DUF3775 domain-containing protein, from Paracoccus (the sequence may be one domain of it): MLHVTADKIAFVILLAREADSAHGNAARAELREFLDGLNADELAGLVAIMWVGRETFLPDELSEAFETAQAERGERPGDYLTAEPQLADFLEVGLAALGLSPEDEADRIQHPV
Starting design, a 68-residue minibinder and the first baseline: SDEEVIAAIQDAGRRLREVRRRLPPDSEDALRIDSYVQQLIHIEDNPERFGEFPALLERAEAIIRRNA

Predicted structure:
Amino acid sequence: MLHVTADKIAFVILLAREADSAHGNAARAELREFLDGLNADELAGLVAIMWVGRETFLPDELSEAFETAQAERGERPGDYLTAEPQLADFLEVGLAALGLSPEDEADRIQHPV
Amino acid sequence: SDEEVIAAIQDAGRRLREVRRRLPPDSEDALRIDSYVQQLIHIEDNPERFGEFPALLERAEAIIRRNA
């Protein structure tokens, strides 16, 4: 269970890639603002997918990754996500490891619960 | 190499989580594993902290051994 909709994941990927460009200051600010509007479960879901893409957790450990992200008491998850220079790459790899595609996800309304 | 250290950190985390799944959720060893998994992630995030890994790995391996 992803805990965050596919459309939101795809938008984070889009903004993170634009934020890495030479003219990415506006996209980085927009990424920060978007993440600030997500609830705690959605942010932990994004962190968990990123950790799967980074191989910190295996794809079949997605629920453990989510619980670990929820339990974190230190850095705020939005700050943690925006500080990751490979955020877009890890999210894409994580979705692929879970059997999903960011392009297909961007066009979908459906989200698992 | 940094890549080798990261892979070892990730392997330790996976081994701890495998043990965690066999334990009662509120047992002392389960709670220690939760703490160690968080510490492993913080070290993975921060290469300047890689020097902390050997001591943490020793503690992780002790839990793994006593629950083998």
């Amino acid at each position: 269970m992803l805990h965050v909709t596919a459309d939101k994941i795809a938008f984070v990927i889009l903004l993170a890639r634009e934020a890495d460009s030479a003219h990415g200051n506006a996209a980085r600010a927009e990424l920060r603002e978007f993440l600030d509007g997500l609830n705690a479960d959605e942010l932990a879901g994004l962190v968990a997918i990123m950790w799967v893409g980074r191989e910190t957790f295996l794809p079949d450990e997605l629920s453990e990754a989510f619980e670990t992200a929820q339990a974190e008491r230190g850095e705020r998850p939005g700050d943690y996500l925006t500080a990751e220079p490979q955020l877009a790459d890890f999210l894409e790899v994580g979705l692929a490891a879970l059997g999903l595609s960011p392009e297909d996800e961007a066009d979908r309304i459906q989200h698992p619960v | 190499s940094d890549e080798e250290v990261i892979a070892a950190i990730q392997d330790a985390g996976r081994r701890l989580r495998e043990v965690r799944r066999r334990l009662p959720p509120d047992s002392e060893d389960a709670l220690r594993i939760d703490s160690y998994v968080q510490q492993l992630i913080h070290i993975e995030d921060n290469p300047e902290r890689f020097g902390e890994f050997p001591a943490l790995l020793e503690r992780a391996e002790a839990i793994i051994r006593r629950n083998a």
Nothing here was tested at the bench; the structures and every effect on binding are computed by a model.

The first variant carries two replacements, R21P and E44D. Binder Arg21 sits in helix 1, where its positive charge forms salt bridges with target Glu61 and Glu64. Binder Glu44, in helix 2, forms a salt bridge with target Arg54, hydrogen-bonds to target Thr56 and lies against both residues. The variant ranks far lower than the starting design, which remains the baseline. The model no longer places the binder reliably on the target, so no new contacts can be read for Pro21 or Asp44. Proline is uncharged and fits poorly inside a helix, which probably hurts at position 21, while aspartate keeps the charge of glutamate on a shorter side chain. Because the two changes come together, their shares in the loss cannot be separated.

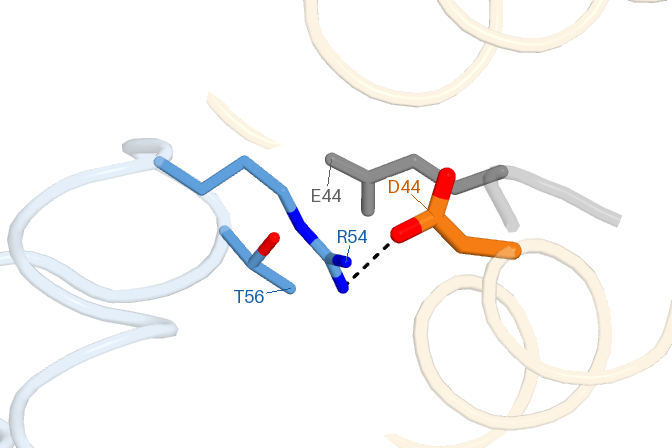
Close-up of E44D near target Arg54 and Thr56, with the old side chain in gray, the new one in orange and the target's residues in blue. Here and below, any dashes link polar atoms that lie close in one sampled model; the text goes by what most predictions agree on, which may be fewer bonds.

R17E is a single replacement in the middle of helix 1. In the baseline, binder Arg17 hydrogen-bonds to the backbone of target Thr56, rests against target Phe57 and forms a salt bridge with target Glu61. With glutamate there, the modelled interaction gets much weaker, and the baseline is unchanged. The variant has no dependable placement on the target. The likely reason is charge: a negative side chain now faces the negative Glu61, so an attraction becomes a repulsion.

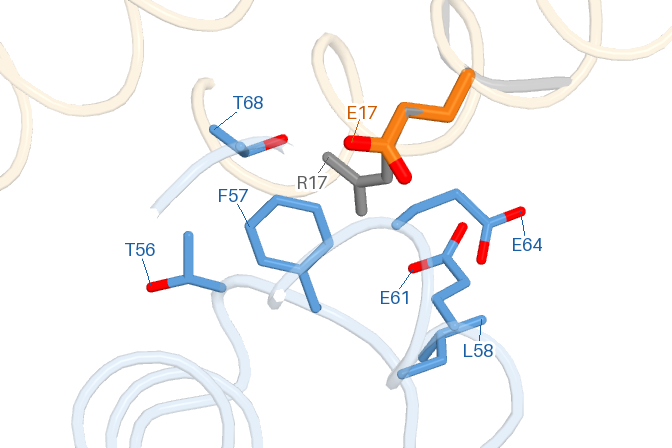
Close-up of R17E, with the variant laid onto the earlier design's pose, near target Thr56, Phe57, Leu58, Glu61, Glu64 and Thr68.

The next variant combines V37I and R66A. Binder Val37, in helix 2, has only a faint contact with target Phe57 and Thr68. Binder Arg66, in helix 3 near the end of the chain, has no steady contact with the target. Predicted affinity is higher, and both replacements are carried forward into a new baseline. The contacts do not explain the gain: Ile37 still makes only a slight contact, now with Thr68 alone, and Ala66 touches nothing on the target. Nor does the pair show which replacement matters.

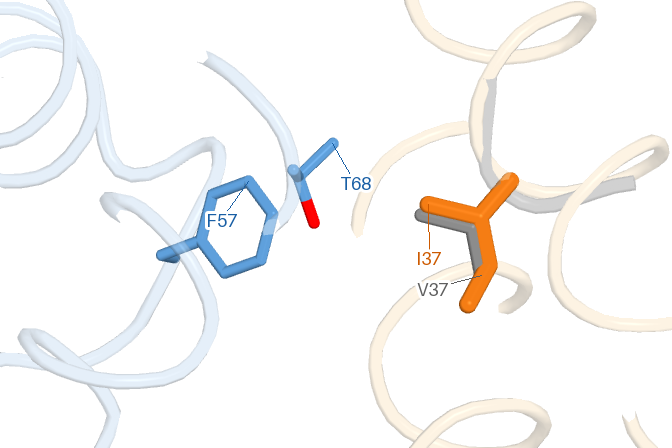
Close-up of V37I near target Phe57 and Thr68.

R17Q and R21A are made together on this baseline. Both positions lie in helix 1, facing the target's acidic residues. Binder Arg17 hydrogen-bonds to the backbone of target Thr56, touches Phe57 and Glu61, and forms a salt bridge with Glu61; binder Arg21 forms salt bridges with Glu61 and Glu64. Predicted affinity decreases sharply, and neither replacement is kept. The model finds no trustworthy placement for the variant. Glutamine is polar but uncharged, and alanine is small and uncharged, so the pair removes both positive charges that answer Glu61. That loss probably matters, though the variant cannot say which position costs more.

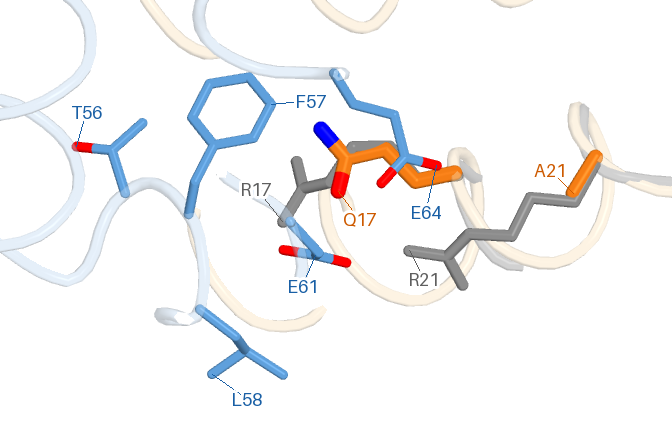
Close-up of R17Q and R21A, with the variant laid onto the earlier design's pose, near target Thr56, Phe57, Leu58, Glu61 and Glu64.

Another double variant, R14M with R17L, puts two hydrophobic side chains into helix 1. Binder Arg14 lies against target Leu58, a greasy neighbor. Binder Arg17 has the same contacts as before: the backbone of Thr56, the side of Phe57 and the charge of Glu61. The variant ranks far lower than the baseline, which stands. Its position on the target is again uncertain, so whether Met14 would suit Leu58 remains open. Leucine at 17 can offer a hydrophobic surface to Phe57 but no charge to Glu61, a plausible source of at least part of the loss.

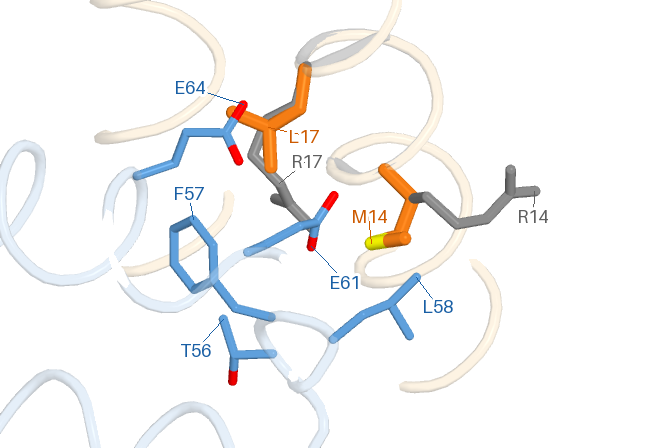
Close-up of R17L and R14M, with the variant laid onto the earlier design's pose, near target Thr56, Phe57, Leu58, Glu61 and Glu64.

R17W and E44R change one residue in each of the two helices that meet the target. Binder Arg17 bridges to target Glu61 and sits beside Phe57, while binder Glu44 pairs with target Arg54 and hydrogen-bonds to Thr56. The modelled interaction becomes far weaker, and the baseline does not move. No reliable set of new contacts comes out of the model. Two charge problems are likely: tryptophan cannot pair with Glu61, and Arg44 places a positive charge where the target already has one in Arg54. The variant does not divide the blame between them.

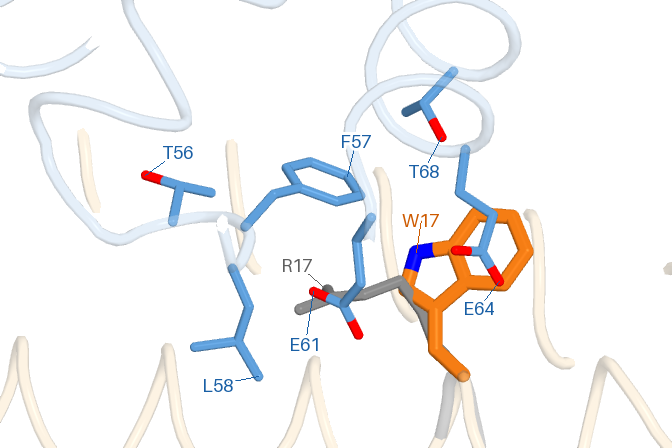
Close-up of R17W, with the variant laid onto the earlier design's pose, near target Thr56, Phe57, Leu58, Glu61, Glu64 and Thr68.

P24D falls in the loop between helices 1 and 2. Binder Pro24 has no steady contact with the target. Predicted affinity is essentially unchanged, and the baseline keeps its proline. Asp24 makes no steady contact either, which fits a position that lies away from the interface.

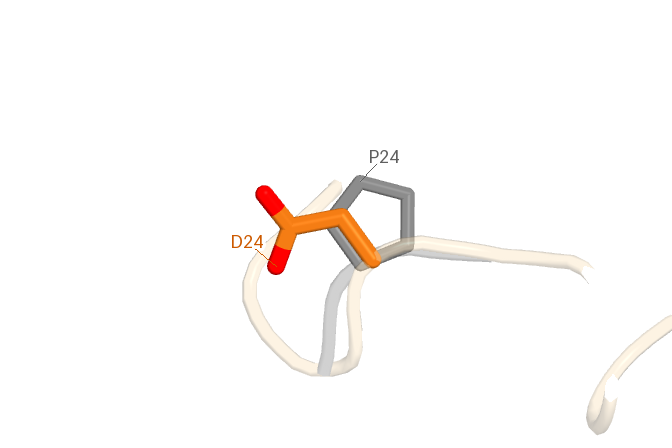
Close-up of P24D, where no target residue is close enough to be drawn.

H42F and R49H are introduced together. Binder His42, in helix 2, hydrogen-bonds to target Glu72. Binder Arg49, in the loop after that helix, has no steady contact with the target. This variant ranks higher than the baseline and replaces it, so Phe42 and His49 are both carried forward. The contacts alone would not suggest this, since Phe42 loses the hydrogen bond to Glu72 and gains no steady contact, and His49 also touches nothing. The bond to Glu72 therefore appears dispensable in the model, but the source of the gain, and the share of each replacement, stay unknown.

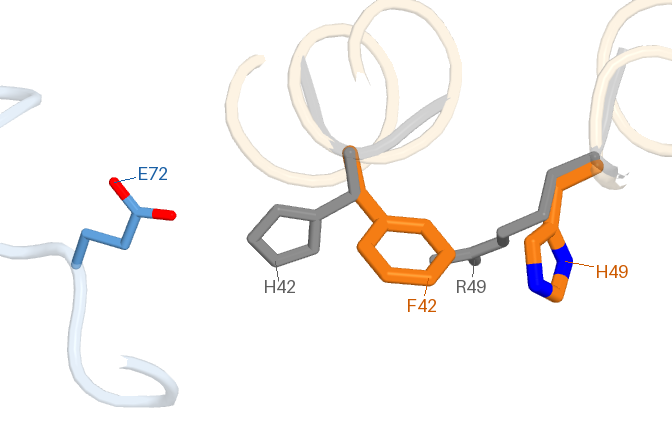
Close-up of H42F and R49H near target Glu72.

E44M tests position 44 by itself. Binder Glu44 forms a salt bridge with target Arg54, hydrogen-bonds to target Thr56 and lies against both. Predicted affinity is far lower, and glutamate stays in the baseline. Met44 still rests against Arg54, but the salt bridge and the hydrogen bond are gone, and binder Gln10, over in helix 1, loses its contact with Thr56. Methionine is similar in length to glutamate but has no charge, so the missing negative charge beside Arg54 is the likely cause.

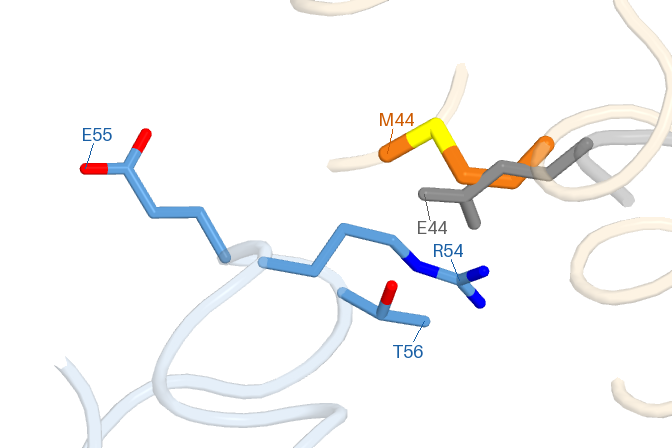
Close-up of E44M near target Arg54, Glu55 and Thr56.

With R17Y, position 17 in helix 1 receives an aromatic side chain that also carries a hydroxyl group. The arginine it replaces holds the backbone of target Thr56, touches Phe57 and Glu61, and forms the salt bridge with Glu61. The variant ranks far below the baseline, which is retained. The model gives it no settled placement. Tyrosine is large and partly polar, and it could in principle sit beside Phe57, but it lacks the positive charge that Glu61 appears to call for.

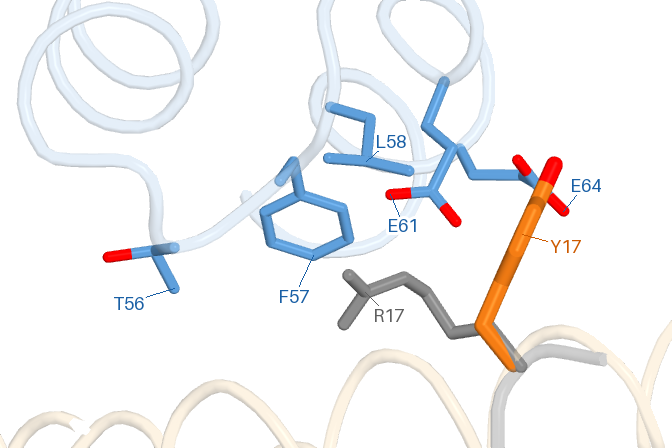
Close-up of R17Y, with the variant laid onto the earlier design's pose, near target Thr56, Phe57, Leu58, Glu61 and Glu64.

Q38A shortens a side chain in helix 2. Binder Gln38 hydrogen-bonds to the backbone of target Thr68. Once it is replaced, the modelled interaction gets much weaker, and the baseline keeps glutamine. Ala38 rests against target Glu72 instead, and the hydrogen bond to Thr68 is lost. Alanine's side chain has no polar group with which to make that bond, which probably accounts for much of the drop.

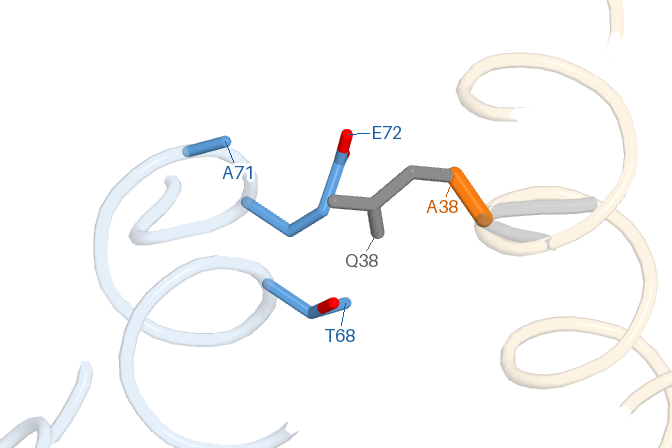
Close-up of Q38A near target Thr68, Ala71 and Glu72.

R14M returns, this time with Q38N. Binder Arg14, in helix 1, lies against target Leu58, and binder Gln38, in helix 2, hydrogen-bonds to the backbone of Thr68. Predicted affinity falls by a large margin, leaving the baseline as it was. The variant cannot be placed with confidence. Asparagine carries the same polar group as glutamine on a shorter side chain, so reach may be the problem at 38, but the methionine at 14 could equally contribute.

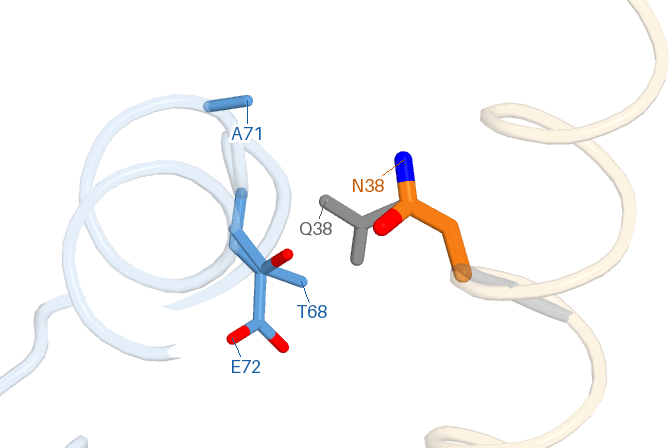
Close-up of Q38N, with the variant laid onto the earlier design's pose, near target Thr68, Ala71 and Glu72.

R21V changes only position 21, toward the end of helix 1. Binder Arg21 lies against target Glu61 and forms salt bridges with both Glu61 and Glu64. The variant ranks far lower, and arginine remains in the baseline. Val21 keeps no more than a slight contact with Glu64. Valine is short and uncharged, so two acidic target residues probably lose their partner at once.

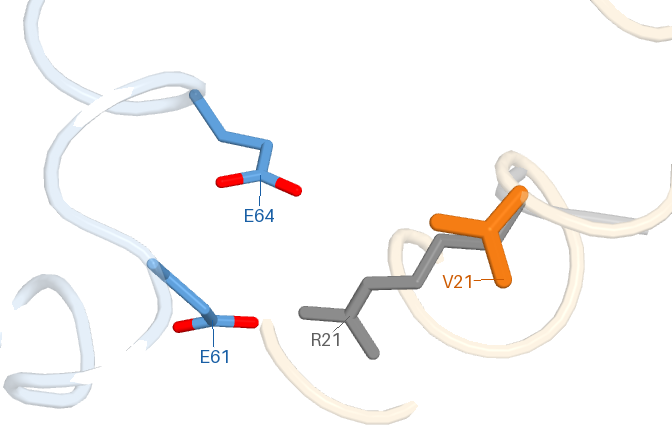
Close-up of R21V near target Glu61 and Glu64.

R17A and I41V trim one side chain in each of helices 1 and 2. Binder Arg17 has its usual contacts with target Thr56, Phe57 and Glu61. Binder Ile41 nestles against two aromatic target residues, Trp51 and Phe57. Predicted affinity decreases greatly, and neither replacement enters the baseline. With no dependable placement, the new contacts are unknown. Alanine removes the charge that pairs with Glu61, a likely contributor; valine is still hydrophobic and only slightly smaller than isoleucine, and its own effect is not isolated.

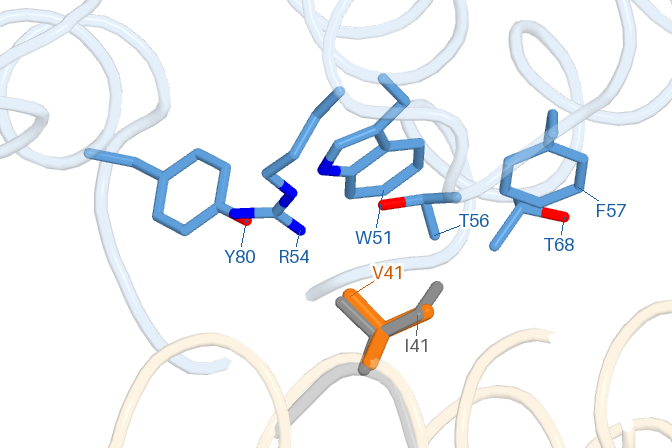
Close-up of I41V, with the variant laid onto the earlier design's pose, near target Trp51, Arg54, Thr56, Phe57, Thr68 and Tyr80.

Q10E and E44L are paired in one variant. Binder Gln10, in helix 1, hydrogen-bonds to the backbone of target Arg54 and lies against Glu55 and Thr56. Binder Glu44, in helix 2, forms the salt bridge with Arg54 and the hydrogen bond to Thr56. The modelled interaction is much weaker, and the baseline holds. Glu10 now sits close to Glu55, which has the same negative charge, while Leu44 touches Thr56 but cannot pair with Arg54. Both changes look unfavorable on charge grounds, though their effects are not separated.

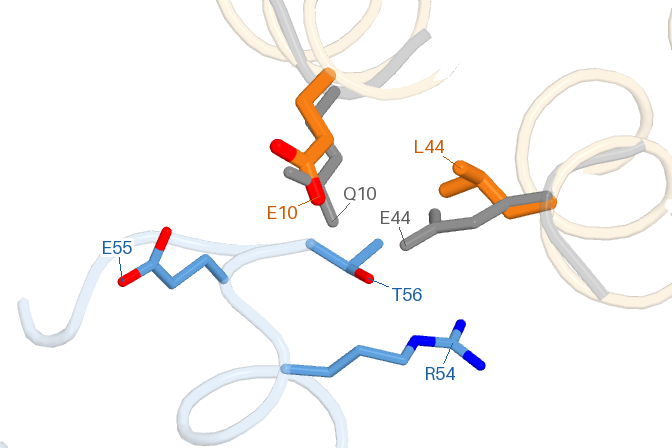
Close-up of Q10E and E44L near target Arg54, Glu55 and Thr56.

Q10R places a longer, positively charged side chain at the same position in helix 1. Binder Gln10 hydrogen-bonds to the backbone of target Arg54 and touches Glu55 and Thr56. Predicted affinity increases, and Arg10 joins the baseline. It keeps all of those contacts, although it also brings a positive charge close to Arg54, and binder Glu44 no longer lies against Arg54. A positive charge near the negative Glu55 may help, but no salt bridge is modelled there, so this reason is tentative.

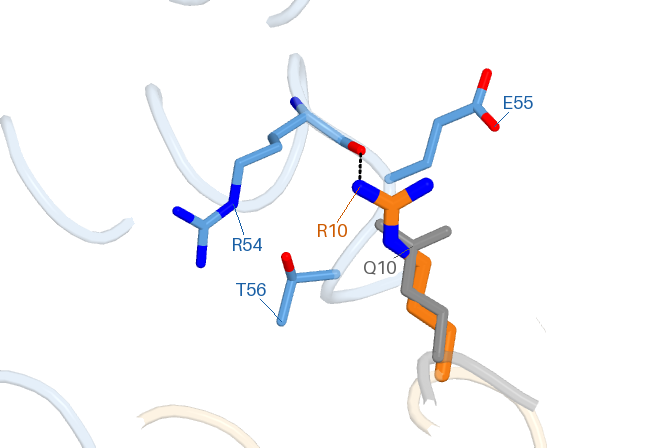
Close-up of Q10R near target Arg54, Glu55 and Thr56.

The overall best is this last baseline, which carries Q10R, V37I, H42F, R49H and R66A and ranks far higher than the starting design: SDEEVIAAIRDAGRRLREVRRRLPPDSEDALRIDSYIQQLIFIEDNPEHFGEFPALLERAEAIIRANA

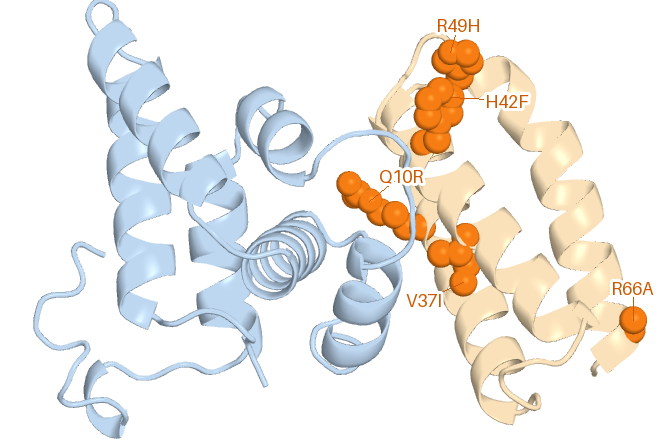
The whole final complex, with the target in pale blue, the binder in pale orange and the side chains that differ from the start as orange spheres.

Taken together, the predictions favor a binder that matches this target's charges along two helices. On helix 1, positions 17 and 21 want arginine, facing target Glu61 and Glu64. At 17, acidic, polar, aliphatic and aromatic replacements all rank far lower, and glutamate and tyrosine do so alone. At 21, valine alone is enough for a large loss. Position 10 favors a side chain that can hydrogen-bond to the backbone of Arg54; arginine ranks above glutamine there, while glutamate, seen only alongside E44L, is best avoided next to Glu55.

On helix 2, position 44 wants glutamate, whose negative charge answers Arg54. Methionine alone fails there, and aspartate, arginine and leucine appear only in losing pairs. Position 38 wants glutamine for its bond to the backbone of Thr68; alanine is a poor substitute, and asparagine is doubtful. Ile41 supplies a hydrophobic contact for Trp51 and Phe57, and Asp45 forms a salt bridge with Arg54 and a hydrogen bond to Tyr80. Both are sensible to keep, but valine at 41 was never tried alone and Asp45 was never varied. Arg14, beside Leu58, is similarly unresolved, because methionine there always came with another change.

Positions with little or no contact, such as 24, 37, 49 and 66, tolerate the changes tried, and some of these accompany gains that the contacts cannot explain. What the predictions most clearly warn against is removing a charge that already has an opposite partner on the target.